The target is a bacterial acyl-CoA dehydrogenase/oxidase C-terminal domain-containing protein.

Target sequence: MFFENVRVPRANLLGEQEGQGFIHLMLQLGWERASIGVAAIAAMDAVIEETVRYVQERKAFKQRLMDMQNTRFKLAEAKTKADVTKAYINECMVKLIDGKLDPVSGATAKWWGSQMQCEVVDECLQLHGGYGYMMEYPVARAYADSRVQKIYGGANEIQKELIARSLDD

Starting minibinder sequence: DKEAIFELMYVLFRALEVVDDEDELQEEFDRVVDEFIKRNGISDGELRKILKINYIFALKQLRRRQRQ

The predicted pose of the binder on its target:
């Protein structure tokens, strides 16, 4: 008897959805855009944490890079972008779970999330200096990933057009 | 708790930074879901349905990294 296995096939979780042609594409697109936003926040937090570690260990002029005002302010800006984006995406997620996420809010989540990810990663890359382009450093991988995120879920220009149309009503 | 689902999705994407293949990602997904269910009492099937799109997105990202 295999009843314990009936709820267990963790691989079958991905195949549990039936009738994919019936599933509302708009709802699926909403979840995809929210997922892009959550992935962006996770990537931003990860690269900020790595960059903080890097600048705390690296020195110039007998002080840590972290002790330089430019480094401190750039990291504060990066963290602010990540935290503000997180607050918006969390609100979008709550609406999505309730079945109430509108297409404009979803478009905002996707384009803003991916844009902030690119900006934060780019700044963190610059804070690494020349080492930031070496693939051994997590920031280099984060940079490559961030460029792909702007394409997934529809180009950011498409998201901005959707938002603009809502304003032109 | 709806904010707990956001944090679960967030944790999955943070795990993506450390896993190297699809089996590890699946194991991490299953582990995180099991821990969440244990803590919150939500049924396994309902939680997995809600998070399916999030997992598919993470899987696509992992596959992209591995292909090129």
């Amino acid at each position: 008897m295999f009843f314990e296995n009936v709820r267990v096939p963790r691989a079958n979780l991905l195949g549990e959805q039936e009738g994919q042609g019936f599933i509302h594409l708009m709802l699926q697109l909403g979840w995809e855009r929210a997922s892009i936003g959550v992935a962006a926040i996770a990537a931003m937090d990860a690269v900020i944490e790595e960059t903080v570690r890097y600048v705390q260990e690296r020195k110039a002029f007998k002080q840590r890079l972290m002790d330089m005002q430019n480094t401190r302010f750039k990291l504060a800006e990066a963290k602010t972008k990540a935290d503000v984006t997180k607050a918006y995406i969390n609100e979008c997620m709550v609406k999505l779970i309730d079945g109430k996420l509108d297409p404009v809010s979803g478009a905002t989540a996707k384009w803003w999330g991916s844009q902030m990810q690119c900006e934060v990663v780019d700044e963190c890359l610059q804070l690494h200096g020349g080492y930031g382009y070496m693939m051994e450093y997590p920031v280099a991988r984060a940079y490559a990933d961030s460029r792909v995120q702007k394409i997934y879920g529809g180009a950011n220009e498409i998201q901005k057009e959707l938002i603009a149309r809502s304003l032109d009503d | 708790d709806k904010e707990a689902i956001f944090e679960l999705m967030y944790v999955l994407f943070r795990a993506l930074e450390v896993v190297d293949d699809e089996d590890e990602l699946q194991e991490e997904f299953d582990r995180v879901v099991d821990e969440f269910i244990k803590r919150n009492g939500i049924s396994d099937g309902e939680l997995r349905k809600i998070l399916k799109i999030n997992y598919i997105f993470a899987l696509k990202q992992l596959r992209r990294r591995q292909r090129q």

Nothing was tested at the bench, so all structures and effects on binding are a model's predictions.

## Step 1: Positions 6 and 61

The binder replacements F6->L in helix 1 and Q61->A in helix 3 were together predicted to be deleterious. F6 had rested against the target's V38, I41, K86, N90 and M93, while Q61 only grazed its D145 and Q149. The variant could not be placed reliably. Leucine may have been too small for that broad patch, though neither replacement was tested alone.

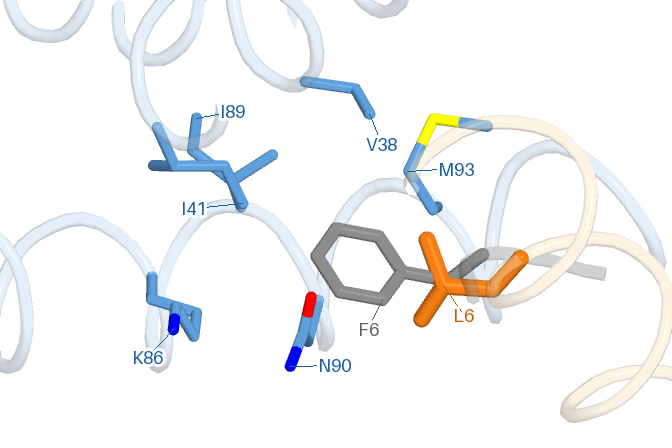
F6->L beside target V38, I41, N90 and M93, with the old side chain gray, the new one orange and target residues blue. The close-ups each come from a single predicted structure, whose polar contacts are dashed; the text follows the consensus of the predictions, so the two can differ.

## Step 2: Positions 17 and 39

With E17->L in helix 1 and R39->K in helix 2, the binder was predicted to bind more tightly. E17 had lain against the target's A46, whereas L17 brushed its A39. Binder position 39 made no lasting contact in either form. The binder shifted, bringing its Y55 onto target F3. Removing a charge beside small nonpolar residues may have helped. This design became the parent.

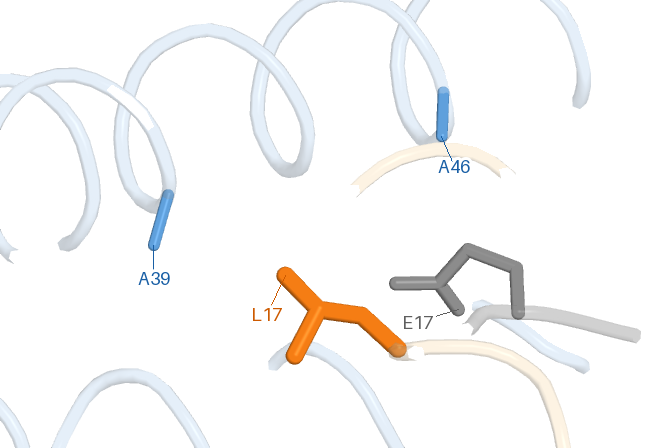
E17->L with target A39 and A46.

## Step 3: Positions 6 and 54

Combining F6->R with N54->D in helix 3 gave a binder far inferior to the parent by the score. No dependable binding mode emerged. N54 had only skimmed the target's S35, but F6 had covered its V38, K86, N90 and M93. Arginine would bring a charge to that largely nonpolar patch, next to a lysine, which probably suited it poorly.

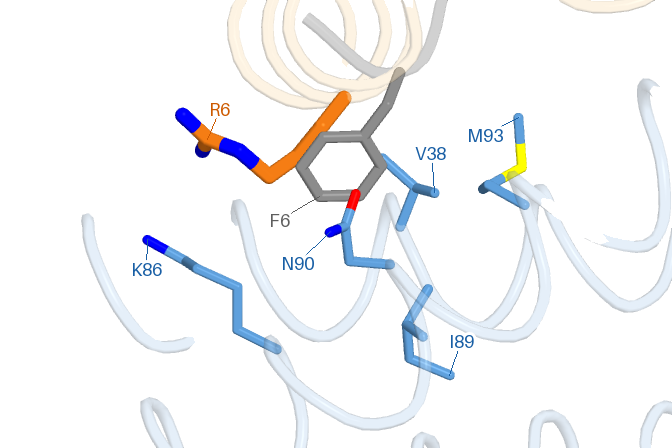
F6->R laid onto the parent's pose, with target V38, K86, N90 and M93.

## Step 4: Positions 29 and 60

F29->E in helix 2 and K60->R in helix 3 were predicted to destabilize the complex greatly. K60 had leaned on the target's Y152, a contact R60 lacked, and as the binder moved, its F57 left target I36 and A39. Position 29 had no steady partner on the target, so swapping its ring for a charge may instead have disturbed the binder's own fold.

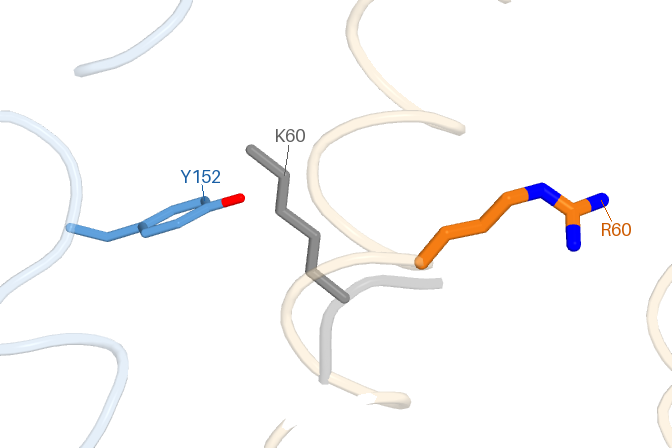
K60->R with target Y152.

## Step 5: Positions 49 and 50

The score placed a variant with K49->R and I50->E, both in helix 3, below the parent. Neither residue at 49 engaged the target. Like I50, E50 sat against target W31, and it added a hydrogen bond, while binder Y55 lost target F3. The new bond may not have repaid the cost of partly burying a carboxylate.

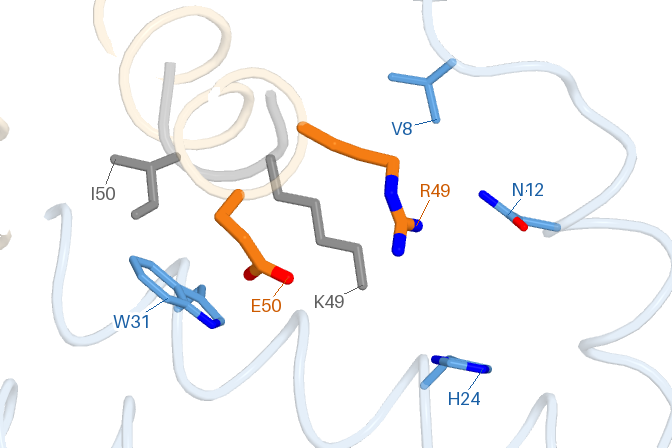
K49->R and I50->E with target V8, N12, H24 and W31.

## Step 6: Positions 6 and 53

A binder carrying F6->M and, in helix 3, I53->K was predicted to bind much more weakly. Its placement was too uncertain to read contacts from. In the parent, I53 had met the target's W31 and F6 had filled the patch around its V38 and M93. Methionine is hydrophobic but lacks a flat, rigid face. Leucine, arginine and methionine had now all fared poorly at 6, suggesting a need for the ring, although each came with another replacement.

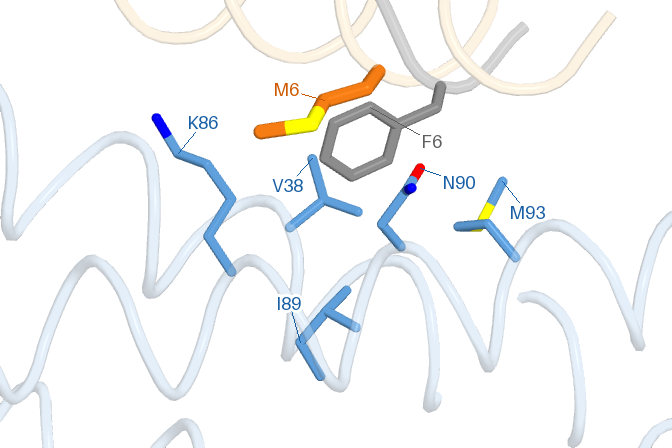
F6->M laid onto the parent's pose, with target V38, K86, N90 and M93.

## Step 7: Positions 14 and 53

The pair R14->V in helix 1 and I53->L was predicted to be strongly deleterious. R14 had stretched across the target's A42 and A46 to form a salt bridge with its E49, and I53 had touched its W31. The model found no trustworthy arrangement for the variant. Valine has neither the reach nor the charge for that bridge, making it a likelier cause than the conservative change at 53.

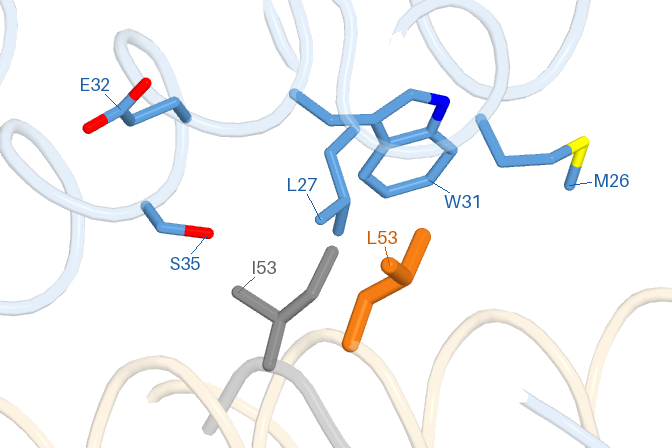
I53->L with target L27, W31, E32 and S35.

## Step 8: Positions 52 and 53

Introducing K52->W and I53->W into helix 3 made the design inferior by the score. K52 had contacted the target's V6, but W52 found no stable partner. W53 gave up target W31 for a glancing touch on Q28. The binder moved, and its M9 and Y55 lost target V38 and F3, respectively. The bulky rings apparently found no room to nestle.

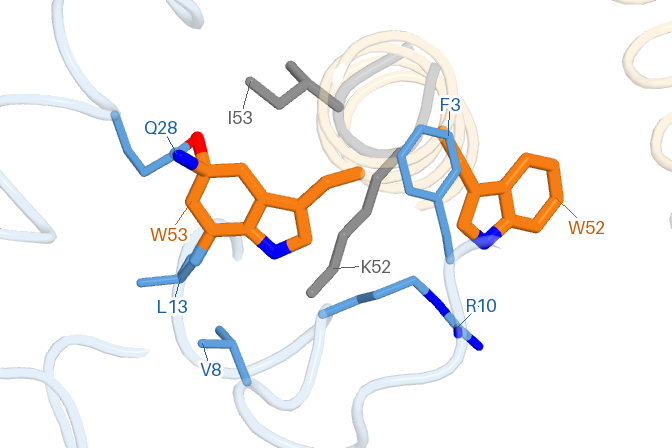
K52->W and I53->W with target F3, V8 and Q28, the parent laid onto the new pose.

## Step 9: Positions 10 and 48

Weaker binding was predicted for Y10->F in helix 1 with R48->L in helix 3. F10 kept the tyrosine's contacts with target I41, A42 and D45 but, lacking a hydroxyl, lost the hydrogen bond to D45. Position 48 stayed clear of the target. The missing bond was a plausible cause, though the binder also shifted.

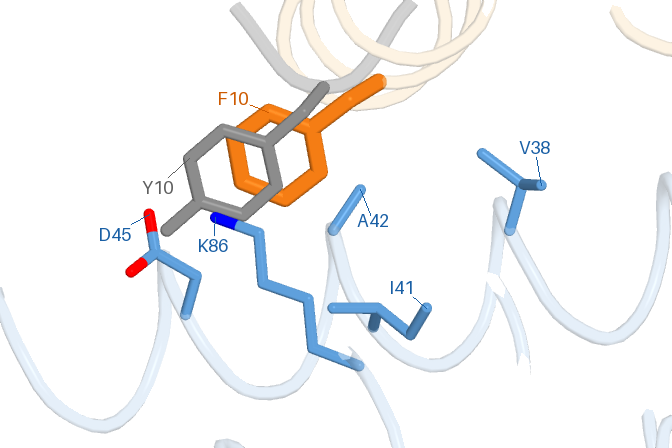
Y10->F with target I41, A42 and D45.

## Step 10: Positions 3 and 61

E3->H in helix 1 and Q61->R were predicted to stabilize the complex. E3 had made no lasting contact, whereas H3 lay against the target's N90 and hydrogen-bonded to it. Q61 had rested on target D145, while the longer R61 hydrogen-bonded to Q149 and met Y152. Either new bond may have outweighed the loss of binder K2's salt bridge to target D98 as the binder resettled. This variant became the parent.

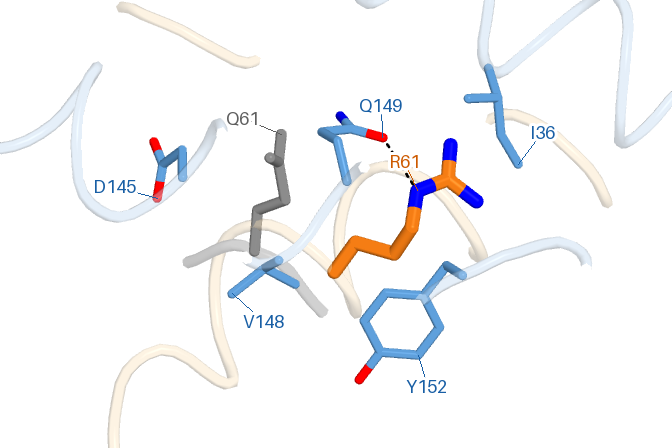
Q61->R with target D145, Q149 and Y152.

## Step 11: Positions 56 and 61

Making I56->S and R61->M in helix 3 was predicted to weaken binding. I56 had covered the target's F3 and V6, which the small, polar serine no longer held. M61 settled on target A39 and D145 but lacked arginine's hydrogen bond to Q149. Both the lost nonpolar cover and the lost bond could have contributed.

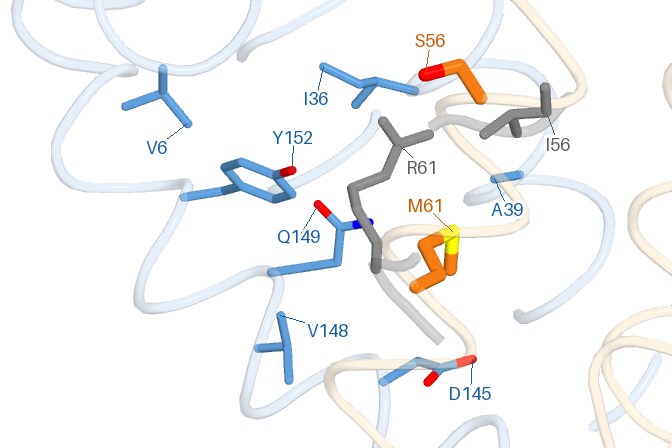
I56->S and R61->M with target V6, A39, D145 and Q149.

## Step 12: Positions 10 and 13

By the score, Y10->N with F13->I, both in helix 1, was greatly inferior. The variant had no well-defined position on the target. Y10 had spanned target I41, A42 and D45, and F13 had lain over S35, V38 and A39. Such small target side chains leave a shallow surface that large rings can fill, and the shorter replacements probably could not.

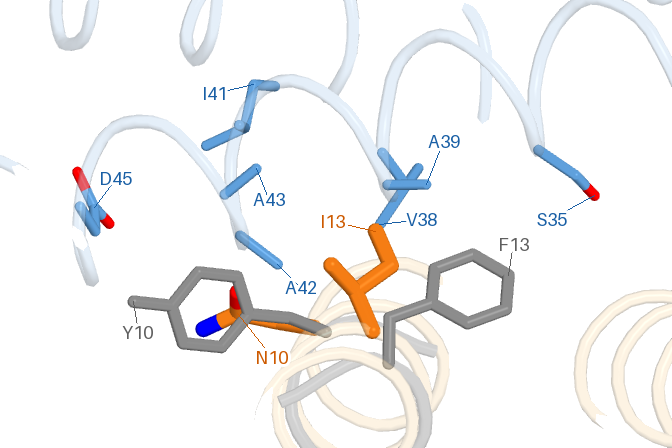
Y10->N and F13->I laid onto the parent's pose, with target V38, A39, A42 and D45.

## Step 13: Positions 53 and 54

The replacements I53->R and N54->L were predicted to be beneficial. In this parent, I53 only grazed the target's V8, while N54 lay against its W31 and S35. Afterward, R53 took up W31 and L54 merely brushed S35. The binder shifted, with its M9 regaining target V38 and its D20 pairing with target R141.

Arginine's flat, charged tip can lie favorably against tryptophan, which may explain the gain. Lysine at 53 had fared badly, but alongside the loss of F6. Both replacements were carried into the new parent.

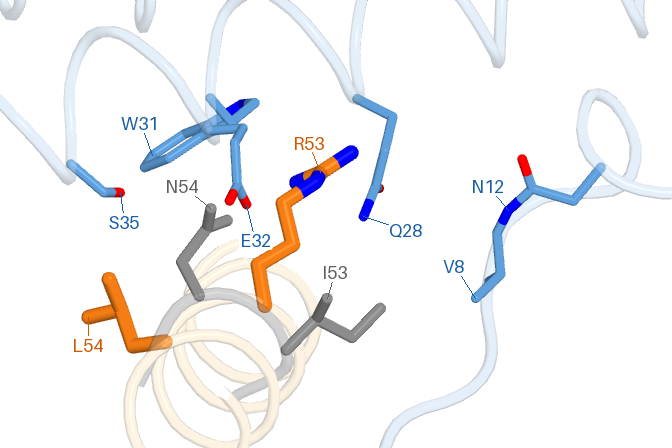
I53->R and N54->L with target V8, W31 and S35.

## Step 14: Positions 13 and 18

Much weaker binding was predicted after F13->L and V18->Q, the latter in the loop following helix 1. L13 retained the target's V38 and A39 but lost S35. Position 18 traded a faint contact with target R141 for one with A46, and binder F6 slipped off target I41. As with isoleucine earlier, an aliphatic side chain at 13 seemed a poor substitute for the ring.

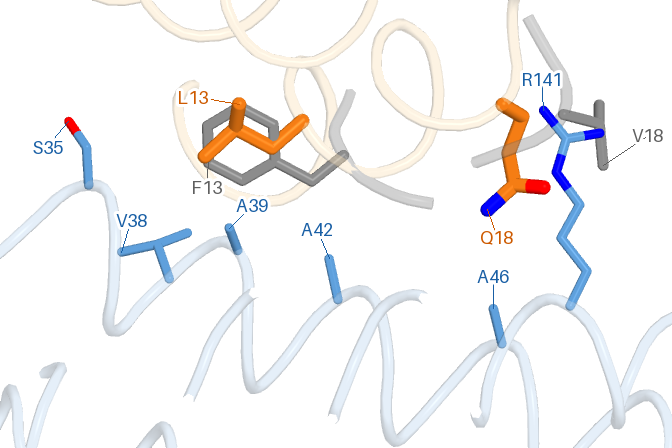
F13->L and V18->Q with target S35, V38, A39, A46 and R141.

## Step 15: Positions 52 and 54

K52->W, this time with L54->S, was predicted to destabilize the complex severely. K52 had lain on the target's F3, and tryptophan again found no steady contact. S54 only skimmed target W31 and S35. The binder shifted and lost both the R53 contact with target W31 and the D20 bridge to target R141, so the damage may have been largely indirect.

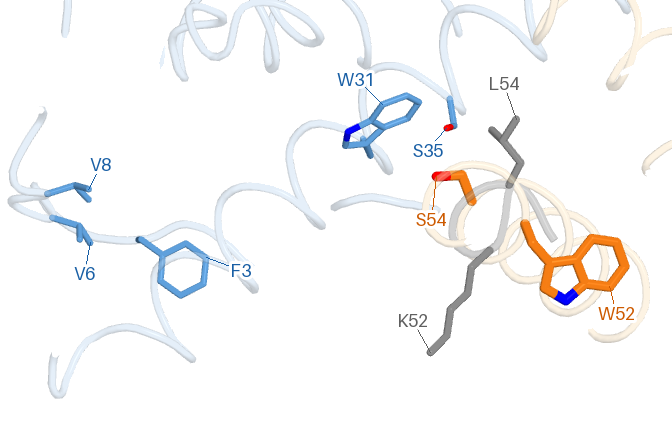
K52->W and L54->S with target F3, W31 and S35.

## Step 16: Positions 48 and 53

The helix 3 pair R48->N and R53->D proved far inferior to the parent by the score. N48 lost arginine's light contacts with target F2 and N5, and D53 no longer held target W31. Binder F57 also left target A39. A short, negative side chain is ill suited to an aromatic face, consistent with the proposed role of R53.

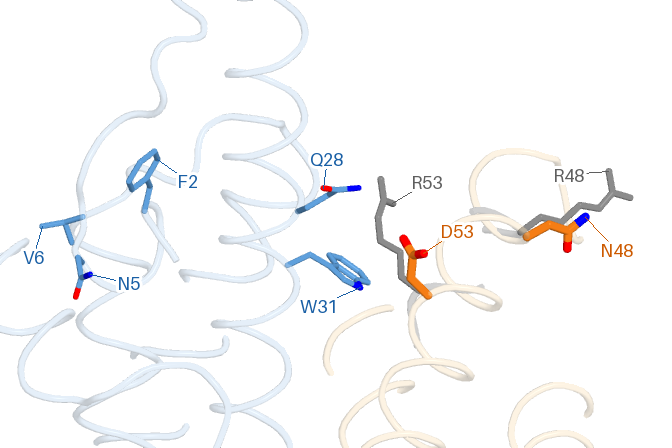
R48->N and R53->D with target F2, N5 and W31.

## Step 17: Positions 3 and 64

H3->Y with R64->L in helix 3 was predicted to be deleterious. Y3 stayed against the target's N90 and added V94, moving its hydrogen bond from N90 to E91. L64 kept arginine's contact with target Y152 and added V148, while binder F6 lost target I89. These mostly richer contacts did not explain the outcome, and the parent was retained.

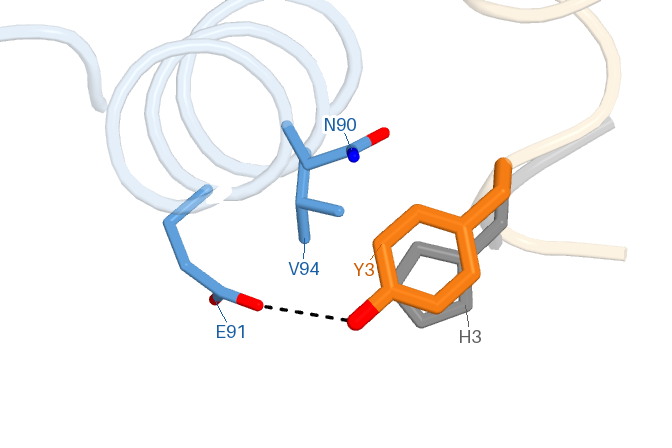
H3->Y with target N90, E91 and V94.

## What the predictions favor

The best design came from step 13 and was far superior to the start by the score, with a confidently modelled interface. It carried E3->H, E17->L, R39->K, I53->R, N54->L and Q61->R.

Final sequence: DKHAIFELMYVLFRALLVVDDEDELQEEFDRVVDEFIKKNGISDGELRKILKRLYIFALKRLRRRQRQ

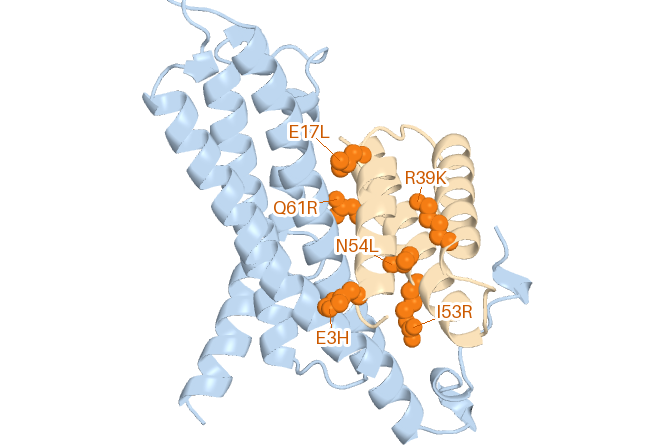
The final complex, with the target pale blue, the binder pale orange and side chains that differ from the start as orange spheres.

Because replacements came in pairs, each preference is an inference. On binder helix 1, the predictions favored aromatic rings: F6 over the target patch around V38 and M93, Y10 with its hydroxyl bonded to target D45, and F13 over target S35, V38 and A39. Around them, the best design used nonpolar M9 and L17, the long, positive R14 to reach target E49, and H3 to hydrogen-bond with target N90.

On helix 3, the predictions favored I50 and R53 against target W31, K52 near target F3, and R61 bonded to target Q149. Leucine at 54 and isoleucine at 56 were preferred to serine, and F57, never varied, covered target E32, S35, I36 and A39.

The predictions argued against removing the helix 1 rings, shortening R14, placing acids beside target W31, putting tryptophan at binder position 52, or putting a charge at position 29, where the fold may need a ring. Extra contacts alone did not ensure tighter predicted binding.